Reading an antibody interface on an Asgard ferredoxin:thioredoxin reductase, swap by swap

The surface this antibody Fv covers is mostly loop: a cysteine-containing segment that runs into an acidic stretch, a short tyrosine-bearing loop, and the C-terminal tail, with a helix face along one side. It belongs to a ferredoxin:thioredoxin reductase from the Asgard group. The structures and all effects on binding described here are computer predictions, not measurements.

Target sequence: MKEKTAEDVSKYVKQVADKRGWILHPNDDGTLDMLVDGLKDYYNRVGYFNCPCRDSYEDMKFDRDIMCPCDYAQPDIDEFGRCYCALFLDPDFDFKVEIEMIPERRPEEKW

Starting Fv: VH: QVQLQQSGPDVVRPGVSVKISCKGSGYPLILYTIHWVKQSHAKSLEWIGVISASRDKAKYNQKFKGKAAITVDKSSSTAYLELARLTSEDSAIYYCASLNKILNMDYWGQGTSVTVSS VL: DIVLTQSPATLSVTPGDSVSLSCRASQTVRSKLHWYQQKSHESPRLLIKYISTRLSGIPSRFSGSGSGTDFTLSINSVETEDFGMYFCQQERRHITTFGAGTKLELK

Numbering is sequential along each chain. Binder residues are labelled VH or VL, and all others belong to the target. Each round is compared with the template, meaning the best design so far.

Round 1 tries VH Lys57Val, and predicted affinity decreases. The CDR-H2 lysine lies against target Glu108 and forms a salt bridge with it. Valine is short and uncharged and makes no lasting contact, so the lost charge pair is the likely cost.

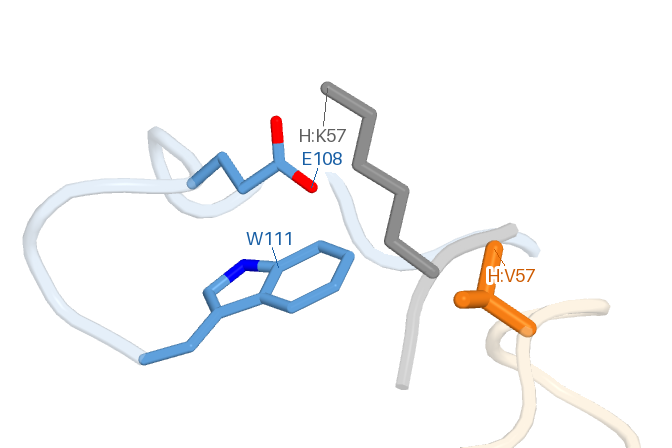
VH Lys57Val near target Glu108 and Trp111, with the old side chain gray, the new one orange and target residues blue. In every panel, a dashed line is a polar contact in that particular model; only those that persist from model to model count as bonds in the text.

Round 2, VH Tyr32Arg in CDR-H1, is predicted to be neutral. Arginine gives up tyrosine's contact with target Met101 but still rests on Cys53 and Tyr84 and hydrogen bonds to the Tyr84 backbone. A long side chain with a polar tip can apparently stand in for the ring.

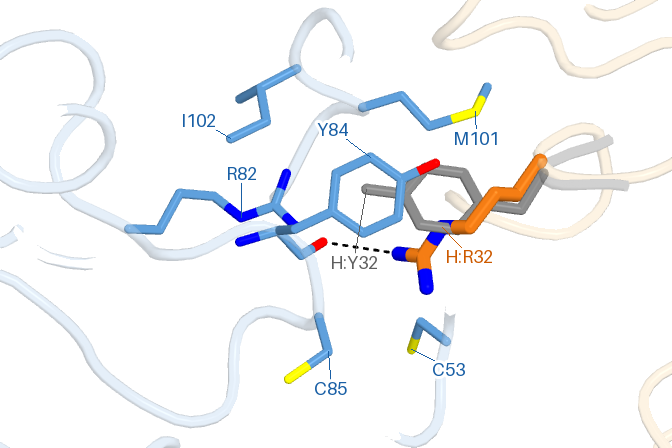
VH Tyr32Arg with target Cys53, Tyr84 and Met101.

Round 3 pairs VH Asn100Val with VL Tyr50Glu and underperforms in silico. In CDR-H3, valine cannot make asparagine's hydrogen bond to the backbone of target Pro52. In CDR-L2, glutamate replaces tyrosine's hydrogen bond to Arg45 with a salt bridge. Either swap could be responsible, but the new charge pair does not carry the combination.

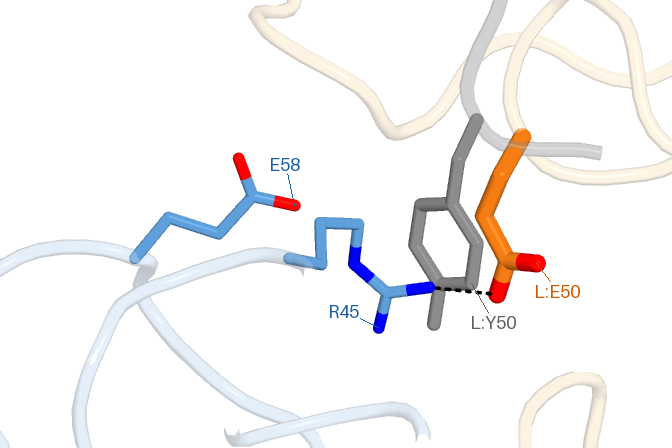
VL Tyr50Glu with target Arg45 and Glu58.

Round 4 combines VH Leu31Val and VH Arg55Lys, leaving predicted affinity about the same. Valine touches target Cys53 instead of Met101. Lysine stays against Glu104 and Trp111, shedding both arginine's salt bridge to Glu104 and its closeness to the like-charged Arg54. Those changes may offset each other.

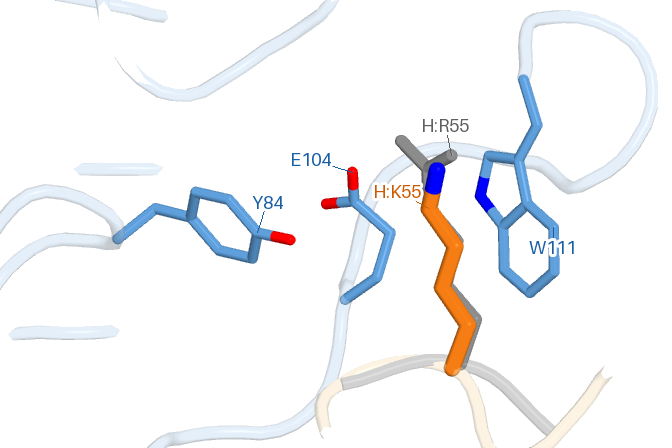
VH Arg55Lys with target Tyr84, Glu104 and Trp111.

In round 5, VH Leu31Ile is expected neither to help nor to hurt. The side chain shifts from target Met101 to Tyr84. Together with the valine result, this suggests that various aliphatic residues can find a partner here.

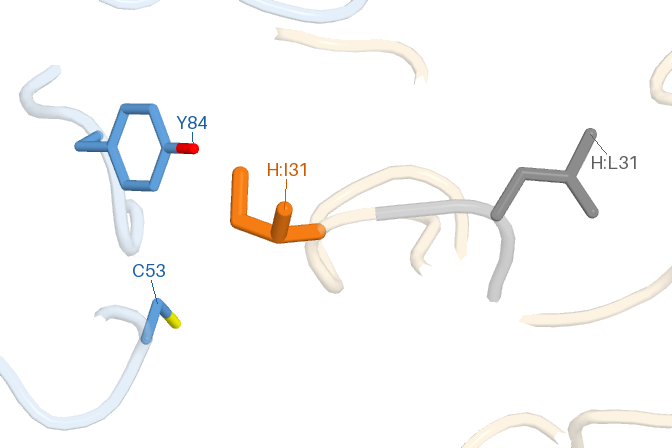
VH Leu31Ile with target Cys53 and Tyr84, the old binder overlaid on the new pose.

Round 6 brings VH Ser54Leu and VH Asn100Met, and predicted affinity decreases sharply. Serine in CDR-H2 hydrogen bonds to target Tyr84 while its main chain pairs with that of Glu104. Leucine keeps the main-chain bond and reaches Met101 and Ile102, but has no hydroxyl for Tyr84. Methionine trades the Pro52 backbone bond for contact with Cys53. Both swaps replace a polar interaction with nonpolar bulk, and their effects cannot be separated.

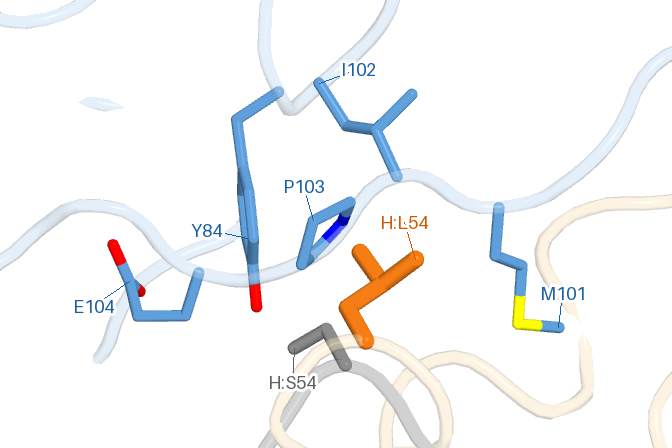
VH Ser54Leu with target Tyr84 and the Met101 to Glu104 stretch.

VL Lys32Tyr, in round 7, performs on a par with the template in silico. The CDR-L1 lysine forms a salt bridge with target Asp55 and a hydrogen bond to the Ser56 backbone. Tyrosine loses these but hydrogen bonds to Glu58, so a positive charge seems optional at this position.

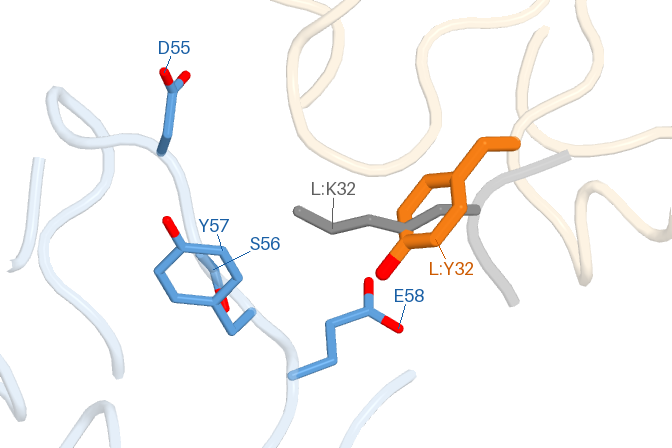
VL Lys32Tyr with target Asp55, Ser56 and Glu58.

Round 8 tests VL Tyr50Arg, which is predicted to be deleterious. Arginine still lies against target Arg45, but tyrosine's hydrogen bond gives way to two adjacent positive charges. Repulsion is a plausible cause, and the neighboring VL Ser31 also loses its bond to Arg45.

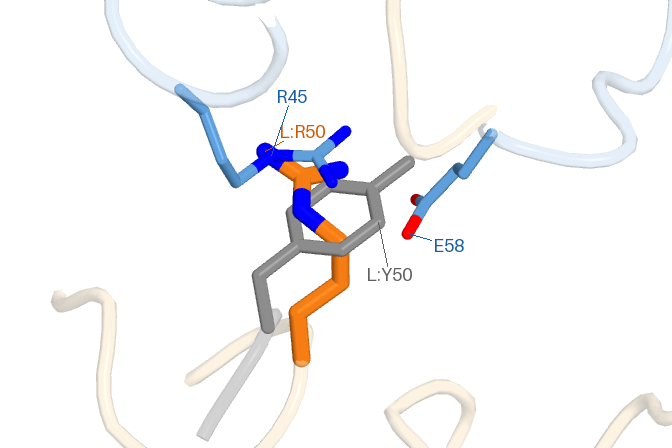
VL Tyr50Arg with target Arg45 and Glu58.

Round 9 makes three swaps, VH Tyr32His, VH Arg55Pro and VL Tyr50Asp, which together are expected to hurt. Histidine retains contact only with target Tyr84. Proline keeps Trp111 but loses the Glu104 salt bridge. Aspartate pairs with Arg45, yet also sits close to the negative Glu58. No single culprit can be named, though the mixed charges around VL position 50 may suit a neutral residue best.

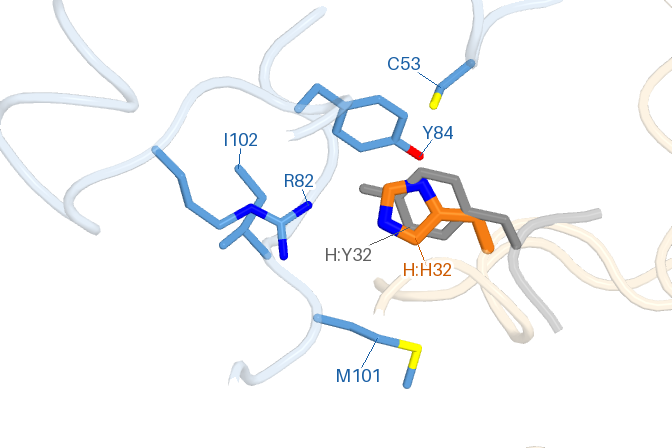
VH Tyr32His with target Cys53, Tyr84 and Met101.

Round 10 puts VH Lys101Tyr into CDR-H3, and predicted affinity increases. Neither side chain holds a steady contact with the target, so direct contacts do not explain the result. Elsewhere, VH Pro28 now meets target Ile99 and VH Leu29 meets Cys85, which may reflect a small shift in pose. This design becomes the template.

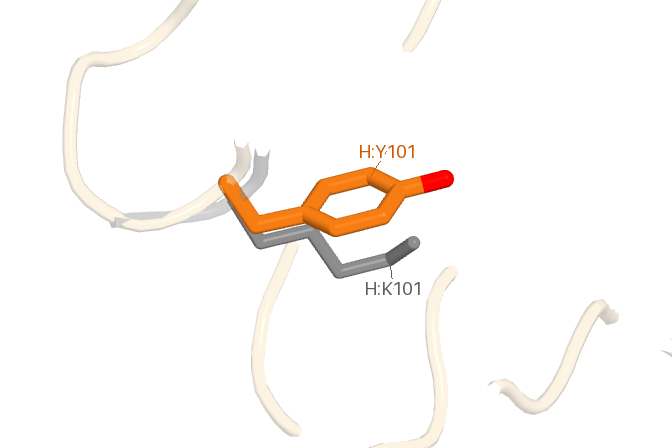
VH Lys101Tyr, with no target residue near enough to draw.

With VH Ser54Glu, round 11 underperforms badly in silico. Glutamate keeps the main-chain bond to target Glu104 and adds contact with Met101 and Ile102, but the hydrogen bond to Tyr84 disappears. This swap stands alone, so the position clearly matters. The site probably has little room for a longer side chain, especially a charged one.

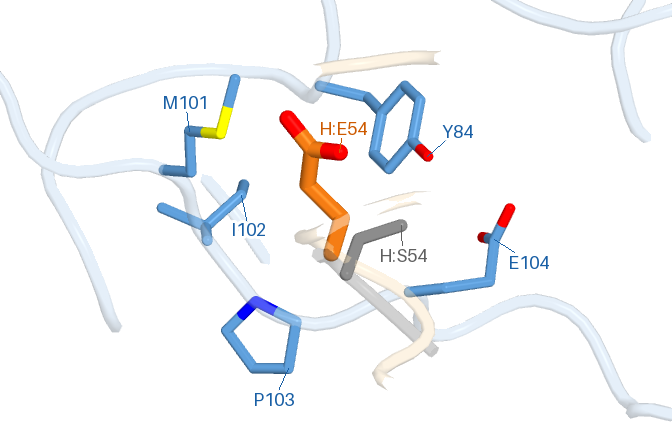
VH Ser54Glu with target Tyr84 and the Met101 to Glu104 stretch.

Round 12 groups VH Leu29Phe, VH Tyr32Val and VL Arg30Gln, and the set is predicted to be deleterious. Phenylalanine loses leucine's contacts with target Cys85 and Met101, and valine loses all of tyrosine's, including Cys53 and Tyr84. Glutamine gains a hydrogen bond to the Tyr57 backbone, which arginine only grazes. The loosened CDR-H1 is the likelier explanation.

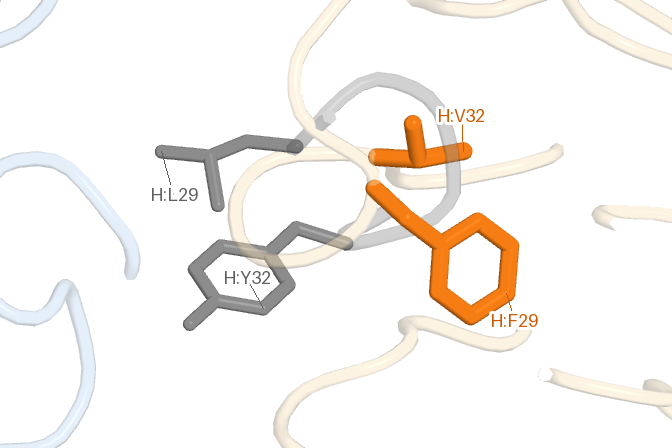
VH Tyr32Val and VH Leu29Phe, the old binder overlaid on the new pose, with no target residue near enough to draw.

Round 13 introduces VH Tyr32His, VH Ser54Thr and VL Ser31Thr, and it outperforms the template in silico. Histidine keeps contact with target Cys53, Tyr84 and Met101, though without tyrosine's bonds to the backbone. VH Thr54 preserves the hydrogen bonds to Tyr84 and Glu104 while also touching Met101 and Ile102. VL Thr31 keeps its bonds to Arg45 and Glu58 and fits more closely against Glu58. Each threonine adds a methyl group without giving up the hydroxyl, a plausible source of the gain, although none of the swaps is tested alone. All three enter the template.

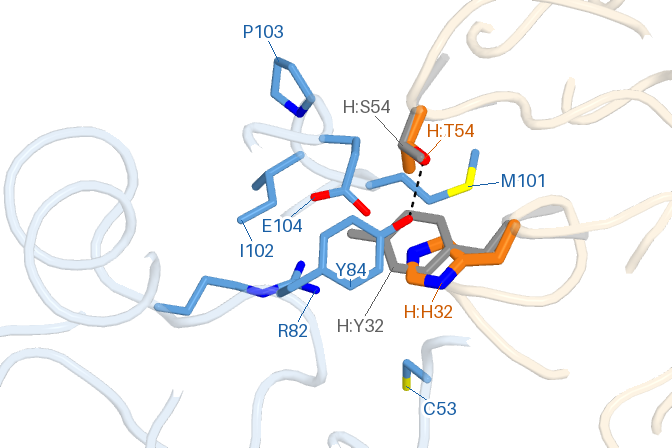
VH Ser54Thr and VH Tyr32His with target Cys53, Tyr84, Met101 and Glu104.

Round 14 applies VH Leu29Arg, VH Leu103Glu and VL Lys32Arg, a set expected to hurt severely. VH Arg29 leaves target Cys85 and Met101. VH Glu103 keeps Met34 but loses Leu35 and Pro52. VL Arg32 adds a salt bridge to Glu58 while approaching the like-charged Arg45. The blame is unresolved, but putting charges in place of two leucines on nonpolar surfaces probably costs the most.

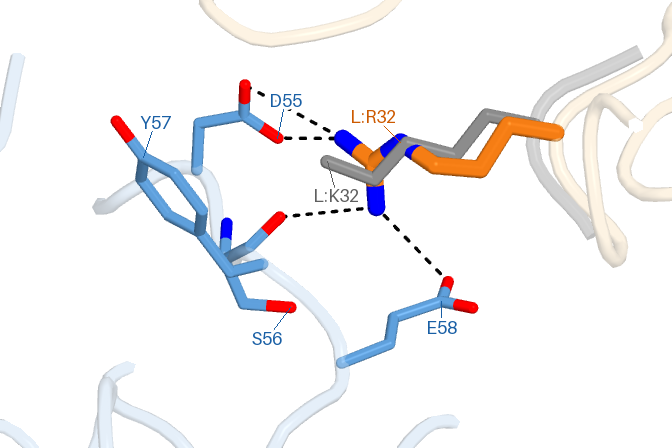
VL Lys32Arg with target Asp55, Ser56 and Glu58.

Predicted affinity decreases with VH Tyr27Leu in round 15. The CDR-H1 tyrosine rests on target Met34, whereas leucine finds no stable partner. That contact also vanishes in rounds 4 and 5 without a net penalty, so the ring may matter more for shaping its loop. Consistent with that, VH Leu29 slips off Met101.

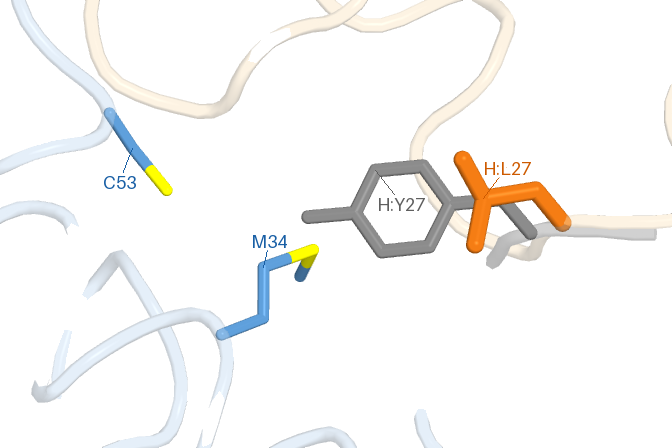
VH Tyr27Leu with target Met34 and Cys53.

Round 16 joins VH Leu29Tyr with VH Thr54Ile and is predicted to be strongly deleterious. Tyrosine keeps target Met101, loses Cys85 and gains a hydrogen bond to Arg82. Isoleucine is branched like threonine but larger and without a hydroxyl, and both the Tyr84 hydrogen bond and the main-chain bond to Glu104 disappear. This fits the earlier pattern at VH position 54, though the tyrosine may contribute.

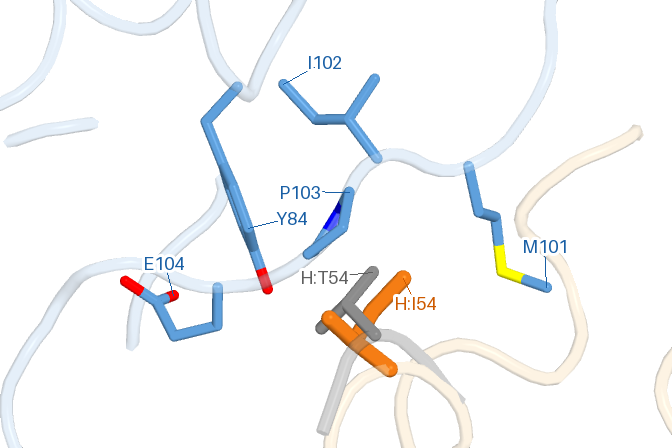
VH Thr54Ile with target Tyr84 and the Met101 to Glu104 stretch.

Round 17 changes CDR-H3 with VH Ile102Gln and VH Asn104Gly, and the pair is predicted to be beneficial. Glutamine keeps isoleucine's contacts with target Gly38, Tyr42 and Pro52, and adds hydrogen bonds to the Gly38 backbone and to both the backbone and side chain of Asn50. Its amide seems to satisfy polar groups that isoleucine cannot. VH position 104 has no steady target contact either way, but glycine could help the loop settle, so the credit stays with the pair. Both are kept.

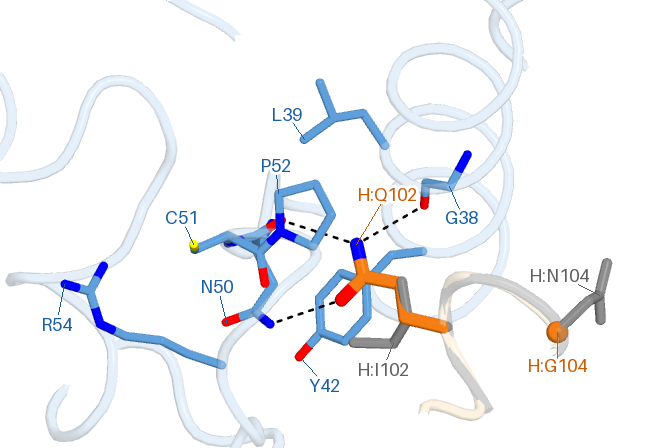
VH Ile102Gln and VH Asn104Gly with target Gly38, Tyr42, Asn50 and Pro52.

That design is the best overall. It carries VH Tyr32His, Ser54Thr, Lys101Tyr, Ile102Gln and Asn104Gly, plus VL Ser31Thr. It far outperforms the starting Fv in silico, and its interface is modelled with confidence.

Final Fv: VH: QVQLQQSGPDVVRPGVSVKISCKGSGYPLILHTIHWVKQSHAKSLEWIGVISATRDKAKYNQKFKGKAAITVDKSSSTAYLELARLTSEDSAIYYCASLNYQLGMDYWGQGTSVTVSS VL: DIVLTQSPATLSVTPGDSVSLSCRASQTVRTKLHWYQQKSHESPRLLIKYISTRLSGIPSRFSGSGSGTDFTLSINSVETEDFGMYFCQQERRHITTFGAGTKLELK

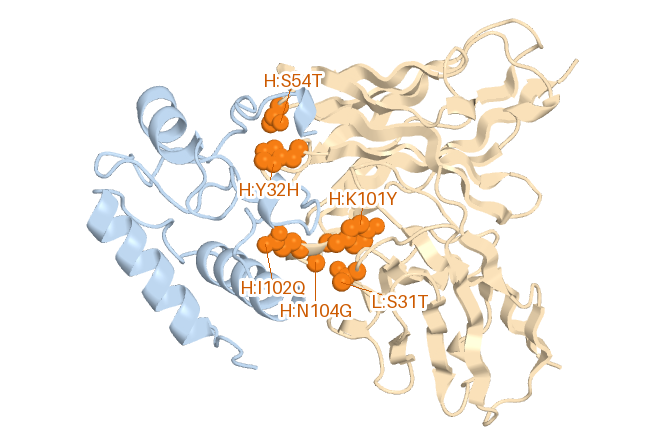
The final complex, with the target pale blue, the binder pale orange and side chains that differ from the start shown as orange spheres.

So what does this target want? The clearest predicted preference is at VH position 54: a small hydroxyl side chain, serine or threonine, beside target Tyr84, with the main chain paired to Glu104. Nearby, the predictions favor VH Lys57 opposite Glu108, the ring of VH Tyr27, and a residue at VH position 32 that reaches Cys53 and Tyr84, such as histidine, tyrosine or arginine. VH Tyr101 is favored for reasons the contacts leave open.

On the weaker evidence of combined swaps, the predictions favor leucines at VH positions 29 and 103, against target Met101 and Met34 respectively, and amides at VH positions 100 and 102 to hydrogen bond around Pro52 and Asn50, with glycine at VH position 104. Across from target Arg45 and Glu58, they favor neutral hydroxyl residues, VL Thr31 and VL Tyr50.

Avoid larger side chains at VH position 54, charges at VL position 50, and charges in place of those two leucines. Extra packing or a new salt bridge is not enough to raise predicted affinity here; the more promising swaps keep the existing fit and add to it.